Mutating a nanobody against a molybdopterin synthase sulfur carrier subunit

The target was the molybdopterin synthase sulfur carrier subunit from Cerasicoccus.

Target sequence: MKSVTMLYFAQLSAQAGCAEERWETDVSSLQELFAELKQQHTWTLSLNKVRFARNDAFCAADESFDDGDVLAIMPPMSGG

Starting nanobody, numbered sequentially along the chain: QVQLAESGGGLVQPGGSLRLSCSASGGNAVILVIGWYRQAPGKQRELVASIGLFDGGPTNYADSVKGRFTISRDNVEKRVYLEMNNLKPEDTAVYYCNAKLLRSEYWGQGTQVTVSS

Computed backbone of the complex, before any changes:
Amino acid sequence: MKSVTMLYFAQLSAQAGCAEERWETDVSSLQELFAELKQQHTWTLSLNKVRFARNDAFCAADESFDDGDVLAIMPPMSGG
Amino acid sequence: QVQLAESGGGLVQPGGSLRLSCSASGGNAVILVIGWYRQAPGKQRELVASIGLFDGGPTNYADSVKGRFTISRDNVEKRVYLEMNNLKPEDTAVYYCNAKLLRSEYWGQGTQVTVSS
């Protein structure tokens, strides 16, 4: 069981009803975590439309994360 | 990890204008908020203006600068600007660029703004 701090932006935060929350999970990868969060918050964006960040850096969806991490899920930075 | 560079400070007469620029370098770093802070001699550092980089660019301003200062960003060049108009002697301070990431916070070295006749 890992406990992480989740940060959400744009439509993800609007659909979640919060910009920040604590999340407990047993999954090991960011893509699995996204699936849990998408179900809980009924997000409409698919996995290939979001970017992940772990702590202070962008990271890939297949990367793992650790207890105590700060994770962000956000739309692409560039694009109008 | 993140380096911030300020430019655009200087000496200007009351009523004048300056534009400050902040550029950030840091490769893969995720910068969430860029802010301008200022510190006058003998005073605490205070927020002047900030802009969010991922939620449509919401801005905040100190009451003392509302209507006179404008913060903006250039996503292509990854720069943040502070347009300062109708400058007053009380705006004299060292202005610092600040970057807030998910976990970390970084400061520039500062640029002096002096408003004096």
């Amino acid at each position: 069981m890992k406990s992480v701090t989740m940060l959400y932006f744009a439509q993800l935060s609007a659909q979640a009803g919060c910009a920040e929350e604590r999340w407990e999970t047993d999954v090991s990868s960011l893509q699995e975590l996204f699936a849990e969060l998408k179900q809980q918050h009924t997000w409409t964006l698919s996995l290939n439309k979001v970017r992940f960040a772990r702590n202070d850096a962008f990271c890939a969806a297949d990367e793992s994360f650790d207890d105590g991490d700060v994770l962000a899920i956000m739309p692409p930075m560039s694009g109008g | 990890q993140v380096q911030l560079a300020e430019s655009g400070g200087g000496l200007v007469q009351p009523g004048g204008s300056l534009r400050l620029s902040c550029s950030a370098s840091g490769g893969n770093a995720v910068i969430l908020v860029i802010g301008w802070y200022r510190q006058a001699p003998g005073k605490q550092r205070e927020l002047v203006a900030s802009i969010g980089l991922f939620d449509g660019g919401p801005t905040n301003y100190a009451d003392s600068v509302k209507g006179r200062f404008t913060i903006s960003r250039d996503n292509v060049e990854k720069r943040v600007y502070l347009e300062m108009n109708n400058l007053k002697p009380e705006d004299t301070a060292v202005y610092y660029c600040n970057a807030k990431l998910l976990r970390s916070e970084y400061w520039g070295q500062g640029t002096q703004v002096t408003v004096s006749s």

All structures and binding changes described here were predicted by computer, and none was measured.

In trial 1, introducing L53F/S104A was predicted to lower binding relative to the starting design, which served as the first reference. Binder position 53, in CDR2, had no consistent contact with the target as either leucine or phenylalanine. In CDR3, S104 had hydrogen bonded to target D56 through both backbone and side chain, and alanine, lacking a hydroxyl, kept only the backbone bond. Binder L102 also gained contact with target D56 but left V70 and L71. Either mutation could have been responsible, and neither was kept.

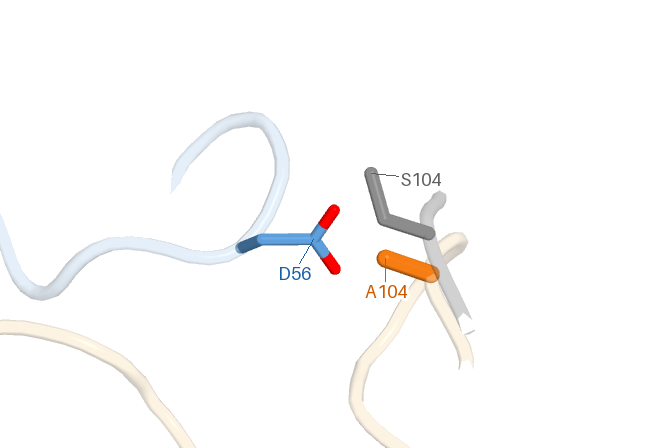
S104A beside target D56, with the old side chain gray, the new one orange and target residues blue, as in all the close-ups. Throughout, dashed lines are the polar contacts of just the one model drawn; only those that persist from model to model count as bonds in the text.

In trial 2, association of the binder carrying L101Y was strongly disfavored in the prediction. Binder L101, in CDR3, had rested against target D56. With tyrosine there, the complex could not be modelled reliably, so the new contacts were unknown. The larger ring may have been hard to fit beside the part of CDR3 that held D56.

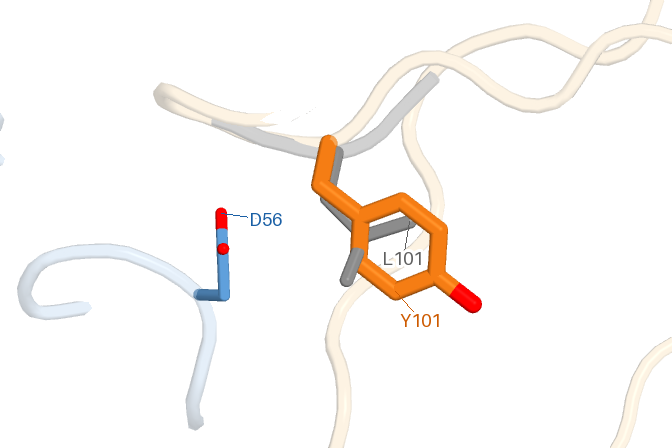
L101Y shown with target D56.

In trial 3, D55T made the binder inferior to the reference in predicted binding. Binder D55, in CDR2, had only grazed target F9 and A10, whereas threonine hydrogen bonded to the backbone of target P76 and S78. These new bonds did not explain the decline, and the aspartate stayed.

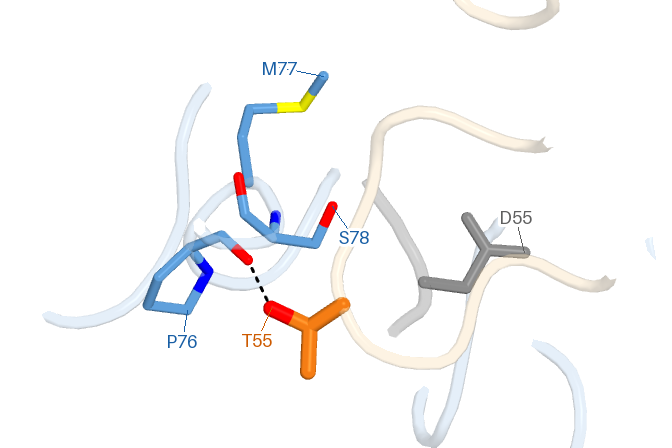
D55T with target P76, M77 and S78, the old binder overlaid on the new pose.

In trial 4, the L53F/F54Y substitutions were roughly neutral for predicted affinity. Binder F54, in CDR2, had lain against a hydrophobic patch formed by target F9, F58, M74 and M77. Tyrosine kept only the methionines, while F53 brushed target M77 and S78. Binder D55 reached target F9, and binder G56 and R73 hydrogen bonded to the backbone of target S78, but binder L102 again left target V70 and L71. Gains and losses may have cancelled, and the reference was unchanged.

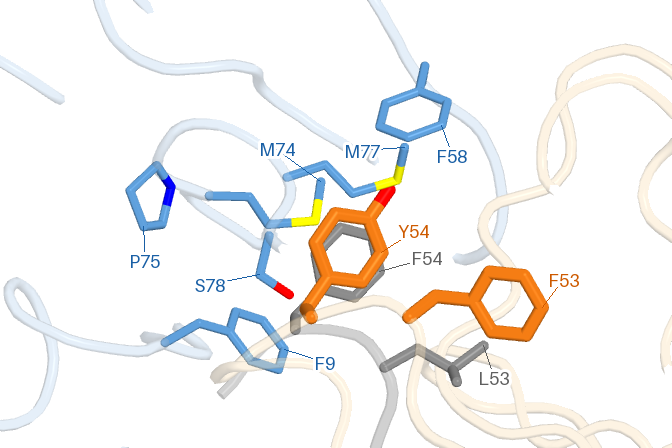
L53F/F54Y with target F9, F58, M74, P75, M77 and S78.

In trial 5, following I34N/F54Y, the binder was predicted to bind more strongly. This time Y54 kept target F9, M74 and M77, exchanged F58 for P75, and hydrogen bonded to the P75 backbone. Tyrosine plausibly suited this spot because its ring could cover nonpolar side chains while its hydroxyl reached an exposed carbonyl. Binder L53 also settled against target M77. Position 34, in CDR1, had no regular target contact before or after, but an indirect contribution could not be excluded. Both mutations entered the new reference.

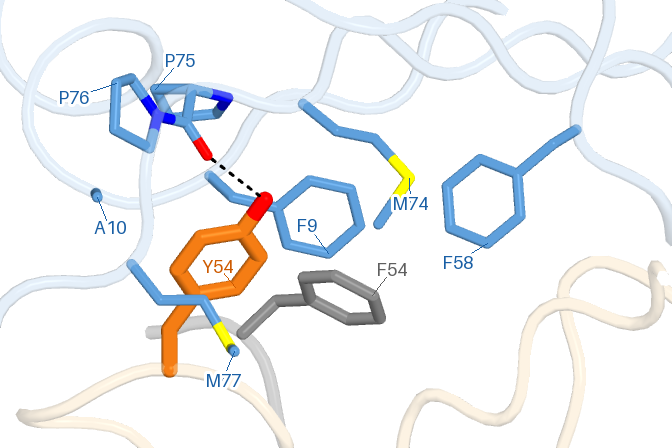
F54Y among target F9, A10, F58, M74, P75, P76 and M77.

In trial 6, the predicted effect of L53F alone was reduced target engagement. Phenylalanine touched target M77 just as leucine had, but across the interface binder L102 lost target N55 and V70 while gaining D56. Every trial containing L53F had cost L102 its contact with V70, suggesting that the bulkier CDR2 residue shifted how the nanobody sat. Such a penalty might also have masked a benefit from tyrosine in trial 4.

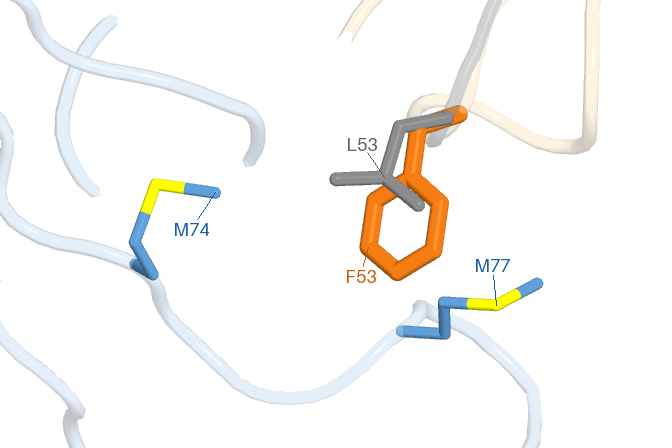
L53F next to target M74 and M77.

In trial 7, introducing L32Y/L102V was predicted to lower binding sharply. Binder L32, in CDR1, had leaned on target F9, a contact that tyrosine failed to maintain. In CDR3, L102 had spanned target L7, A53, N55, V70 and A72, a largely hydrophobic surface built mostly from strands. The shorter valine reached only L7 and V70, though its backbone bond to target D56 survived. Binder V30 also lost target M74, while Y54 gained A10. Thinner packing at both mutated sites was a likely cause, and both leucines were retained.

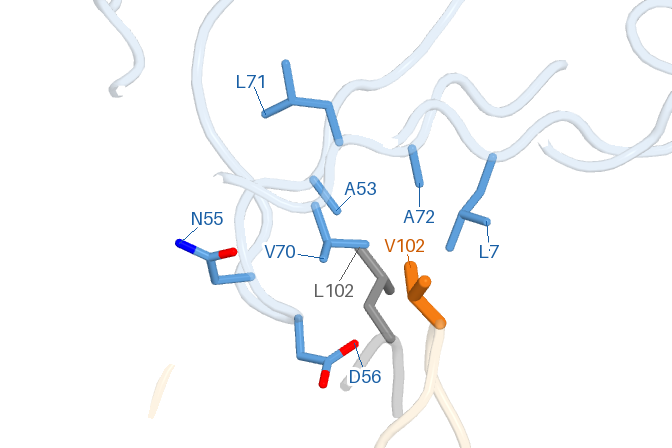
L102V with target L7, A53, N55, D56, V70, L71 and A72.

In trial 8, association of the binder carrying R103I was predicted to be favored over the reference. In CDR3, R103 had lain along target N55 and hydrogen bonded to it and to the backbone of target G68. Isoleucine gave up those bonds, kept the backbone bond to target D56, and nestled against N55, D56 and V70. Exposed hydrogen bonds compete with water, and a long arginine loses flexibility on binding, so compact nonpolar packing may have been worth more here. R103I was carried forward.

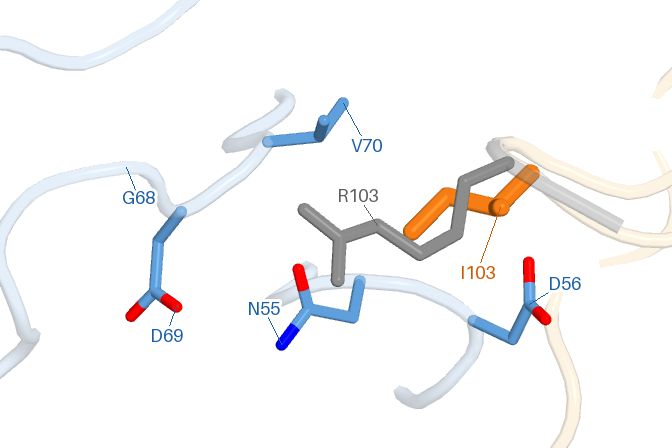
R103I with target N55, D56, G68, D69 and V70.

In trial 9, G56D/S104A left the binder on par with the reference in predicted binding. In CDR2, the new binder D56 touched target A10, where glycine had made no lasting contact. Binder Y54 also reached A10, while binder N75 lost target M77. As before, A104 lacked the side-chain hydrogen bond to target D56. A gain in CDR2 might have offset that loss, or both effects might have been small. The pair was not adopted.

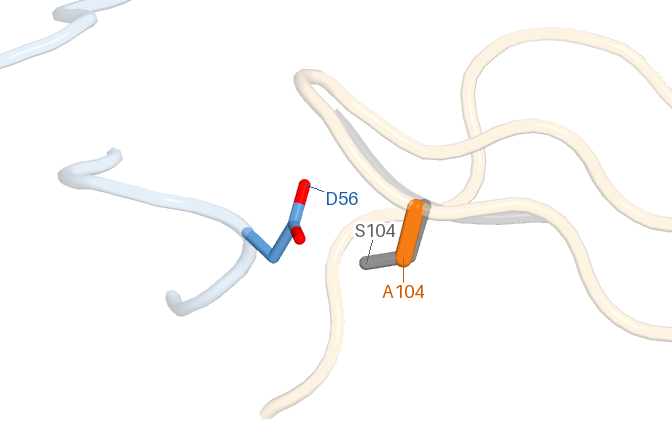
S104A shown with target D56.

In trial 10, the G56D/G57V substitutions enhanced predicted affinity. Binder D56 now hydrogen bonded to the backbone of target A10, a loop residue whose amide could suit a carboxylate. Position 57 stayed clear of the target as both glycine and valine. Replacing neighboring glycines may have stiffened CDR2 and positioned the aspartate, although the separate contributions were unresolved. Both mutations joined the reference.

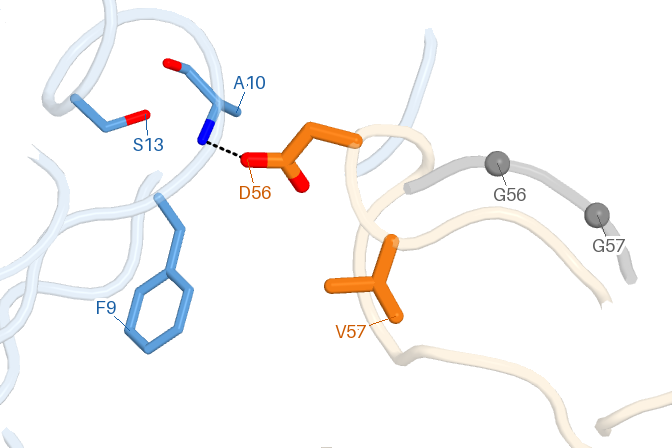
G56D/G57V near target F9, A10 and S13, the old binder overlaid on the new pose.

In trial 11, following V30M/L102S, the binder was expected to bind more weakly. In CDR1, V30 had fitted against target D56, A57, F58 and M74. The longer methionine kept F58, M74 and the backbone hydrogen bond to D56, but traded its packing against D56 and A57 for A53 and A72. Serine at binder position 102 added a hydrogen bond to target D56 but abandoned all the leucine's packing. Methionine thus reached part of the vacated surface, apparently without making up for the leucine.

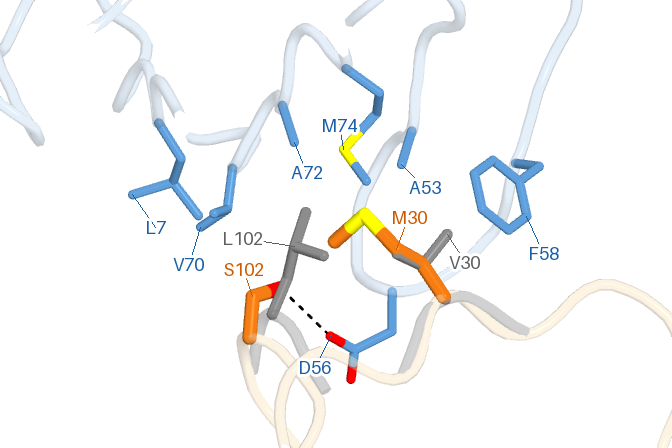
V30M/L102S with target L7, A53, D56, F58, V70, A72 and M74.

In trial 12, the computed effect of Y54M/L102I was reduced target engagement. Binder M54 kept target F9 and M74 but lost M77, P75 and the hydrogen bond to P75. Binder I102 held target N55 and V70 and the backbone bond to D56, but missed L7, A53 and A72. Isoleucine is the same size as leucine but branches nearer the backbone, so shape probably mattered. Binder V30 lost target M74, and new contacts from binder D55 to target S78 and binder D56 to target A10 did not rescue the pair.

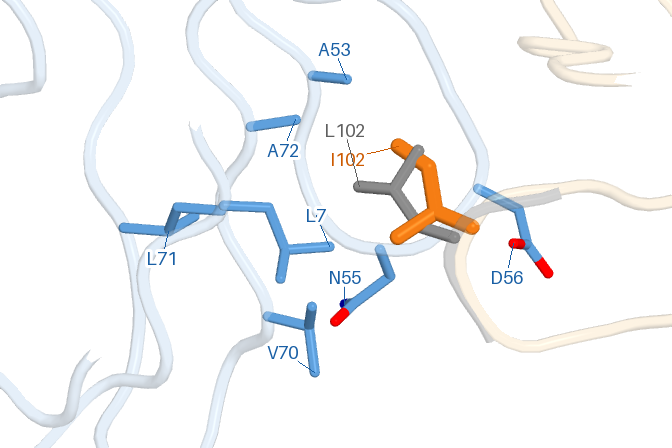
L102I with target L7, A53, N55, D56, V70, L71 and A72.

In trial 13, introducing Y54L was predicted to lower binding. Leucine still covered target F9, M74 and M77, and binder D55 and D56 made the same gains as in the previous trial, but both the packing and the hydrogen bond at target P75 disappeared. This single mutation suggested that hydrophobic contact alone could not replace the tyrosine's reach and hydroxyl.

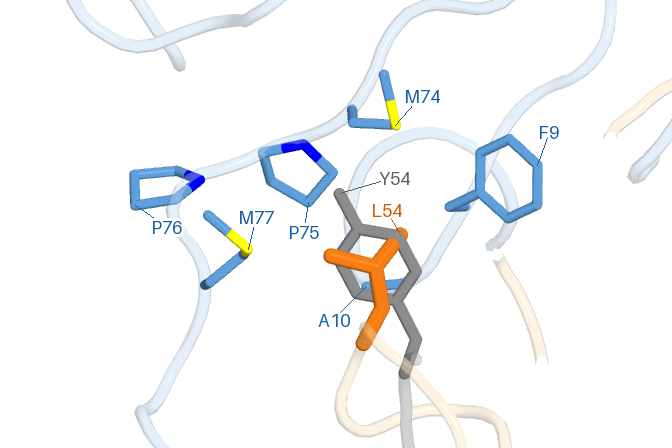
Y54L among target F9, A10, M74, P75, P76 and M77.

In trial 14, association of the binder carrying G52N/V57G was disfavored in the prediction. Neither CDR2 position engaged the target before or after, yet the residues between them were disturbed. Binder Y54 lost its hold on target P75, and binder D56 exchanged its hydrogen bond to the target A10 backbone for one to S78. One or both mutations probably altered the loop's shape, so G52 and V57 remained.

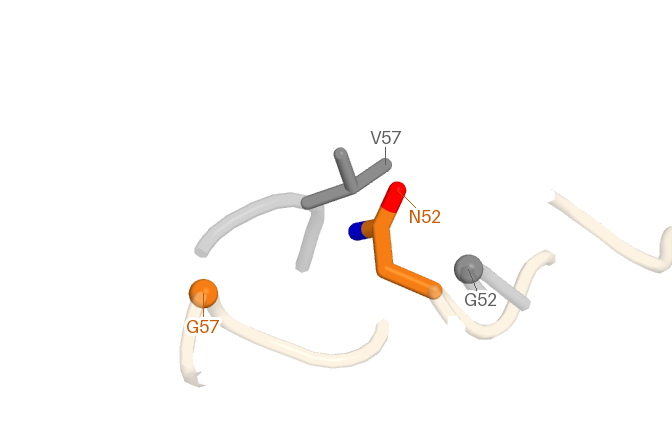
G52N/V57G, with no target residue near enough to be drawn.

In trial 15, I103V left predicted binding on par with the reference. Valine no longer pressed against target D56 but kept the backbone bond to it, along with the contacts to target N55 and V70. Either branched nonpolar residue seemed adequate here, and the reference kept isoleucine.

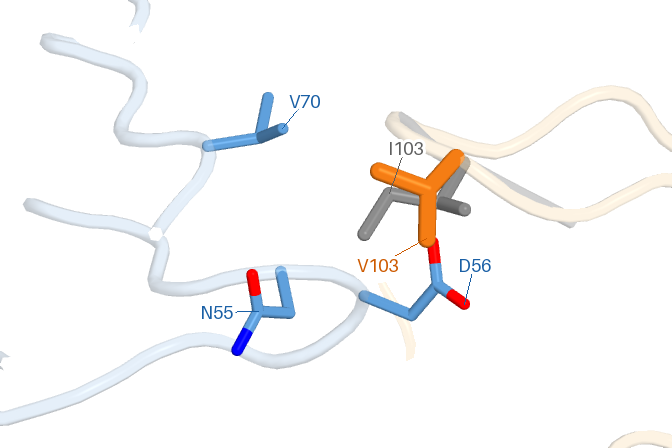
I103V beside target N55, D56 and V70.

In trial 16, the L53P/L101F substitutions greatly reduced predicted affinity. Binder P53 kept target M77 and added F9, binder F101 touched target D56 as leucine had, and binder Y54 lost target M74. These modest changes hardly explained so large a drop. Proline may have strained the CDR2 backbone, and the ring at position 101 recalled the poor result with tyrosine there, but the two effects could not be separated.

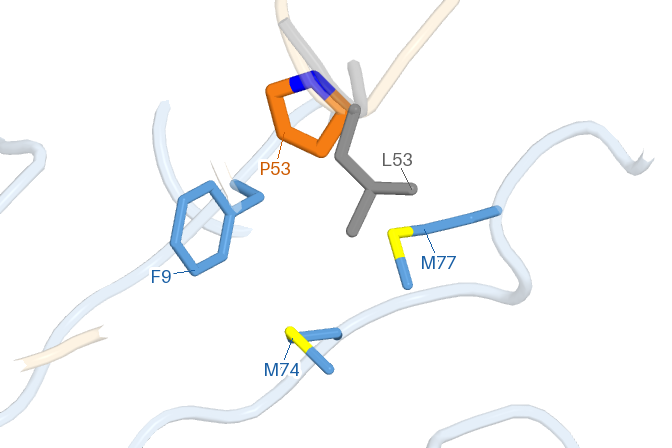
L53P with target F9, M74 and M77.

In trial 17, following L32I/Y54R, the binder was predicted to bind far more weakly. Binder I32 only skimmed target F9. Binder R54 preserved the hydrogen bond to the target P75 backbone and the contacts with F9, P75 and M77, but lost M74. Binder L102 also left target A53 and V70, while binder D55 bonded to target S78. A charge on this hydrophobic patch may have been costly, as may the looser contact at position 32. Keeping the P75 bond was evidently not enough.

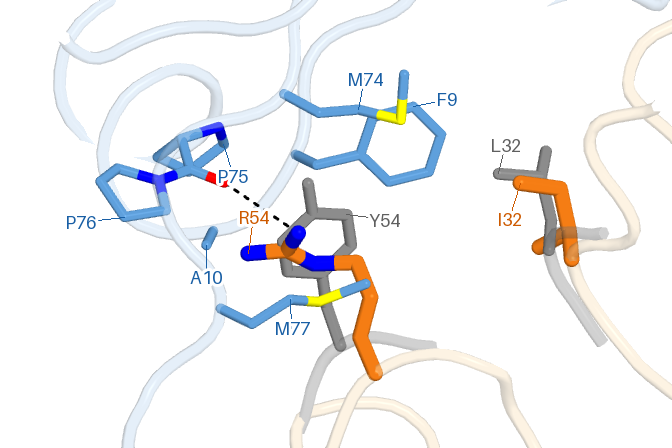
L32I/Y54R with target F9, A10, M74, P75, P76 and M77.

In trial 18, the modelled effect of Y54W was reduced target engagement. Tryptophan kept all the tyrosine's target partners, added A10, and hydrogen bonded to the backbone of P76 as well as P75. The contacts did not account for the result, although the larger ring might have fitted only with some strain. Tyrosine was retained.

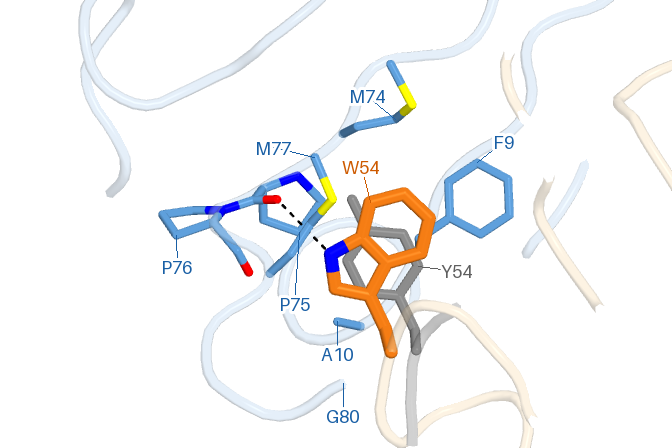
Y54W among target F9, A10, M74, P75, P76, M77 and G80.

The best design was therefore the reference established in trial 10, carrying I34N/F54Y/G56D/G57V/R103I. Its predicted binding was far better than that of the starting nanobody, and its interface was modelled with confidence.

Final nanobody: QVQLAESGGGLVQPGGSLRLSCSASGGNAVILVNGWYRQAPGKQRELVASIGLYDDVPTNYADSVKGRFTISRDNVEKRVYLEMNNLKPEDTAVYYCNAKLLISEYWGQGTQVTVSS

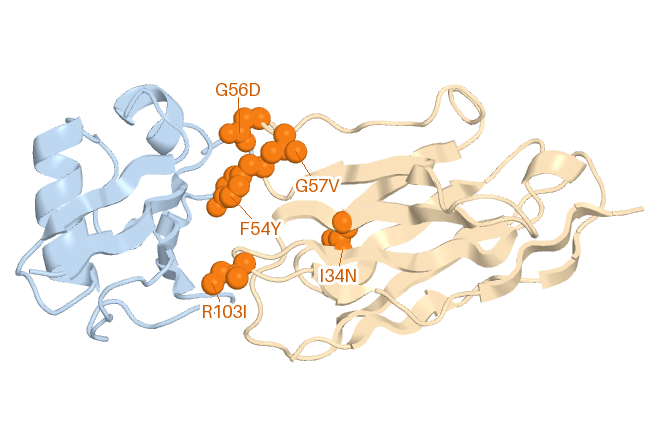
The whole final complex, with the target pale blue, the binder pale orange and the side chains that differ from the start as orange spheres.

For this target, the predictions favored a CDR3 that combined backbone hydrogen bonds to target D56, from binder positions 102 to 104, with well-fitted aliphatic side chains. Leucine at 102 gave the fullest coverage of target L7, A53, N55, V70 and A72, and isoleucine or valine at 103 suited N55 and V70. Leucine at 101 and serine at 104 also met target D56, though the serine's value was never isolated. In CDR1, binder N28 and V30, which hydrogen bonded to the backbone of target F58 and D56 respectively, and L32, against target F9, completed that side of the interface.

In CDR2, the predictions favored tyrosine at 54, covering target F9, M74 and M77 while bonding to the P75 backbone. It was best accompanied by leucine at 53 against target M77, aspartate at 55, and aspartate at 56 bonded to the target A10 backbone, with G52, V57 and CDR1's N34 as possible indirect supports. The changes to avoid were aromatic rings at 101, phenylalanine at 53 and the tested replacements for Y54 and, on the weaker evidence of paired mutations, proline at 53 and departures from leucine at 32 or 102. Extra contacts or hydrogen bonds did not by themselves ensure better predicted binding.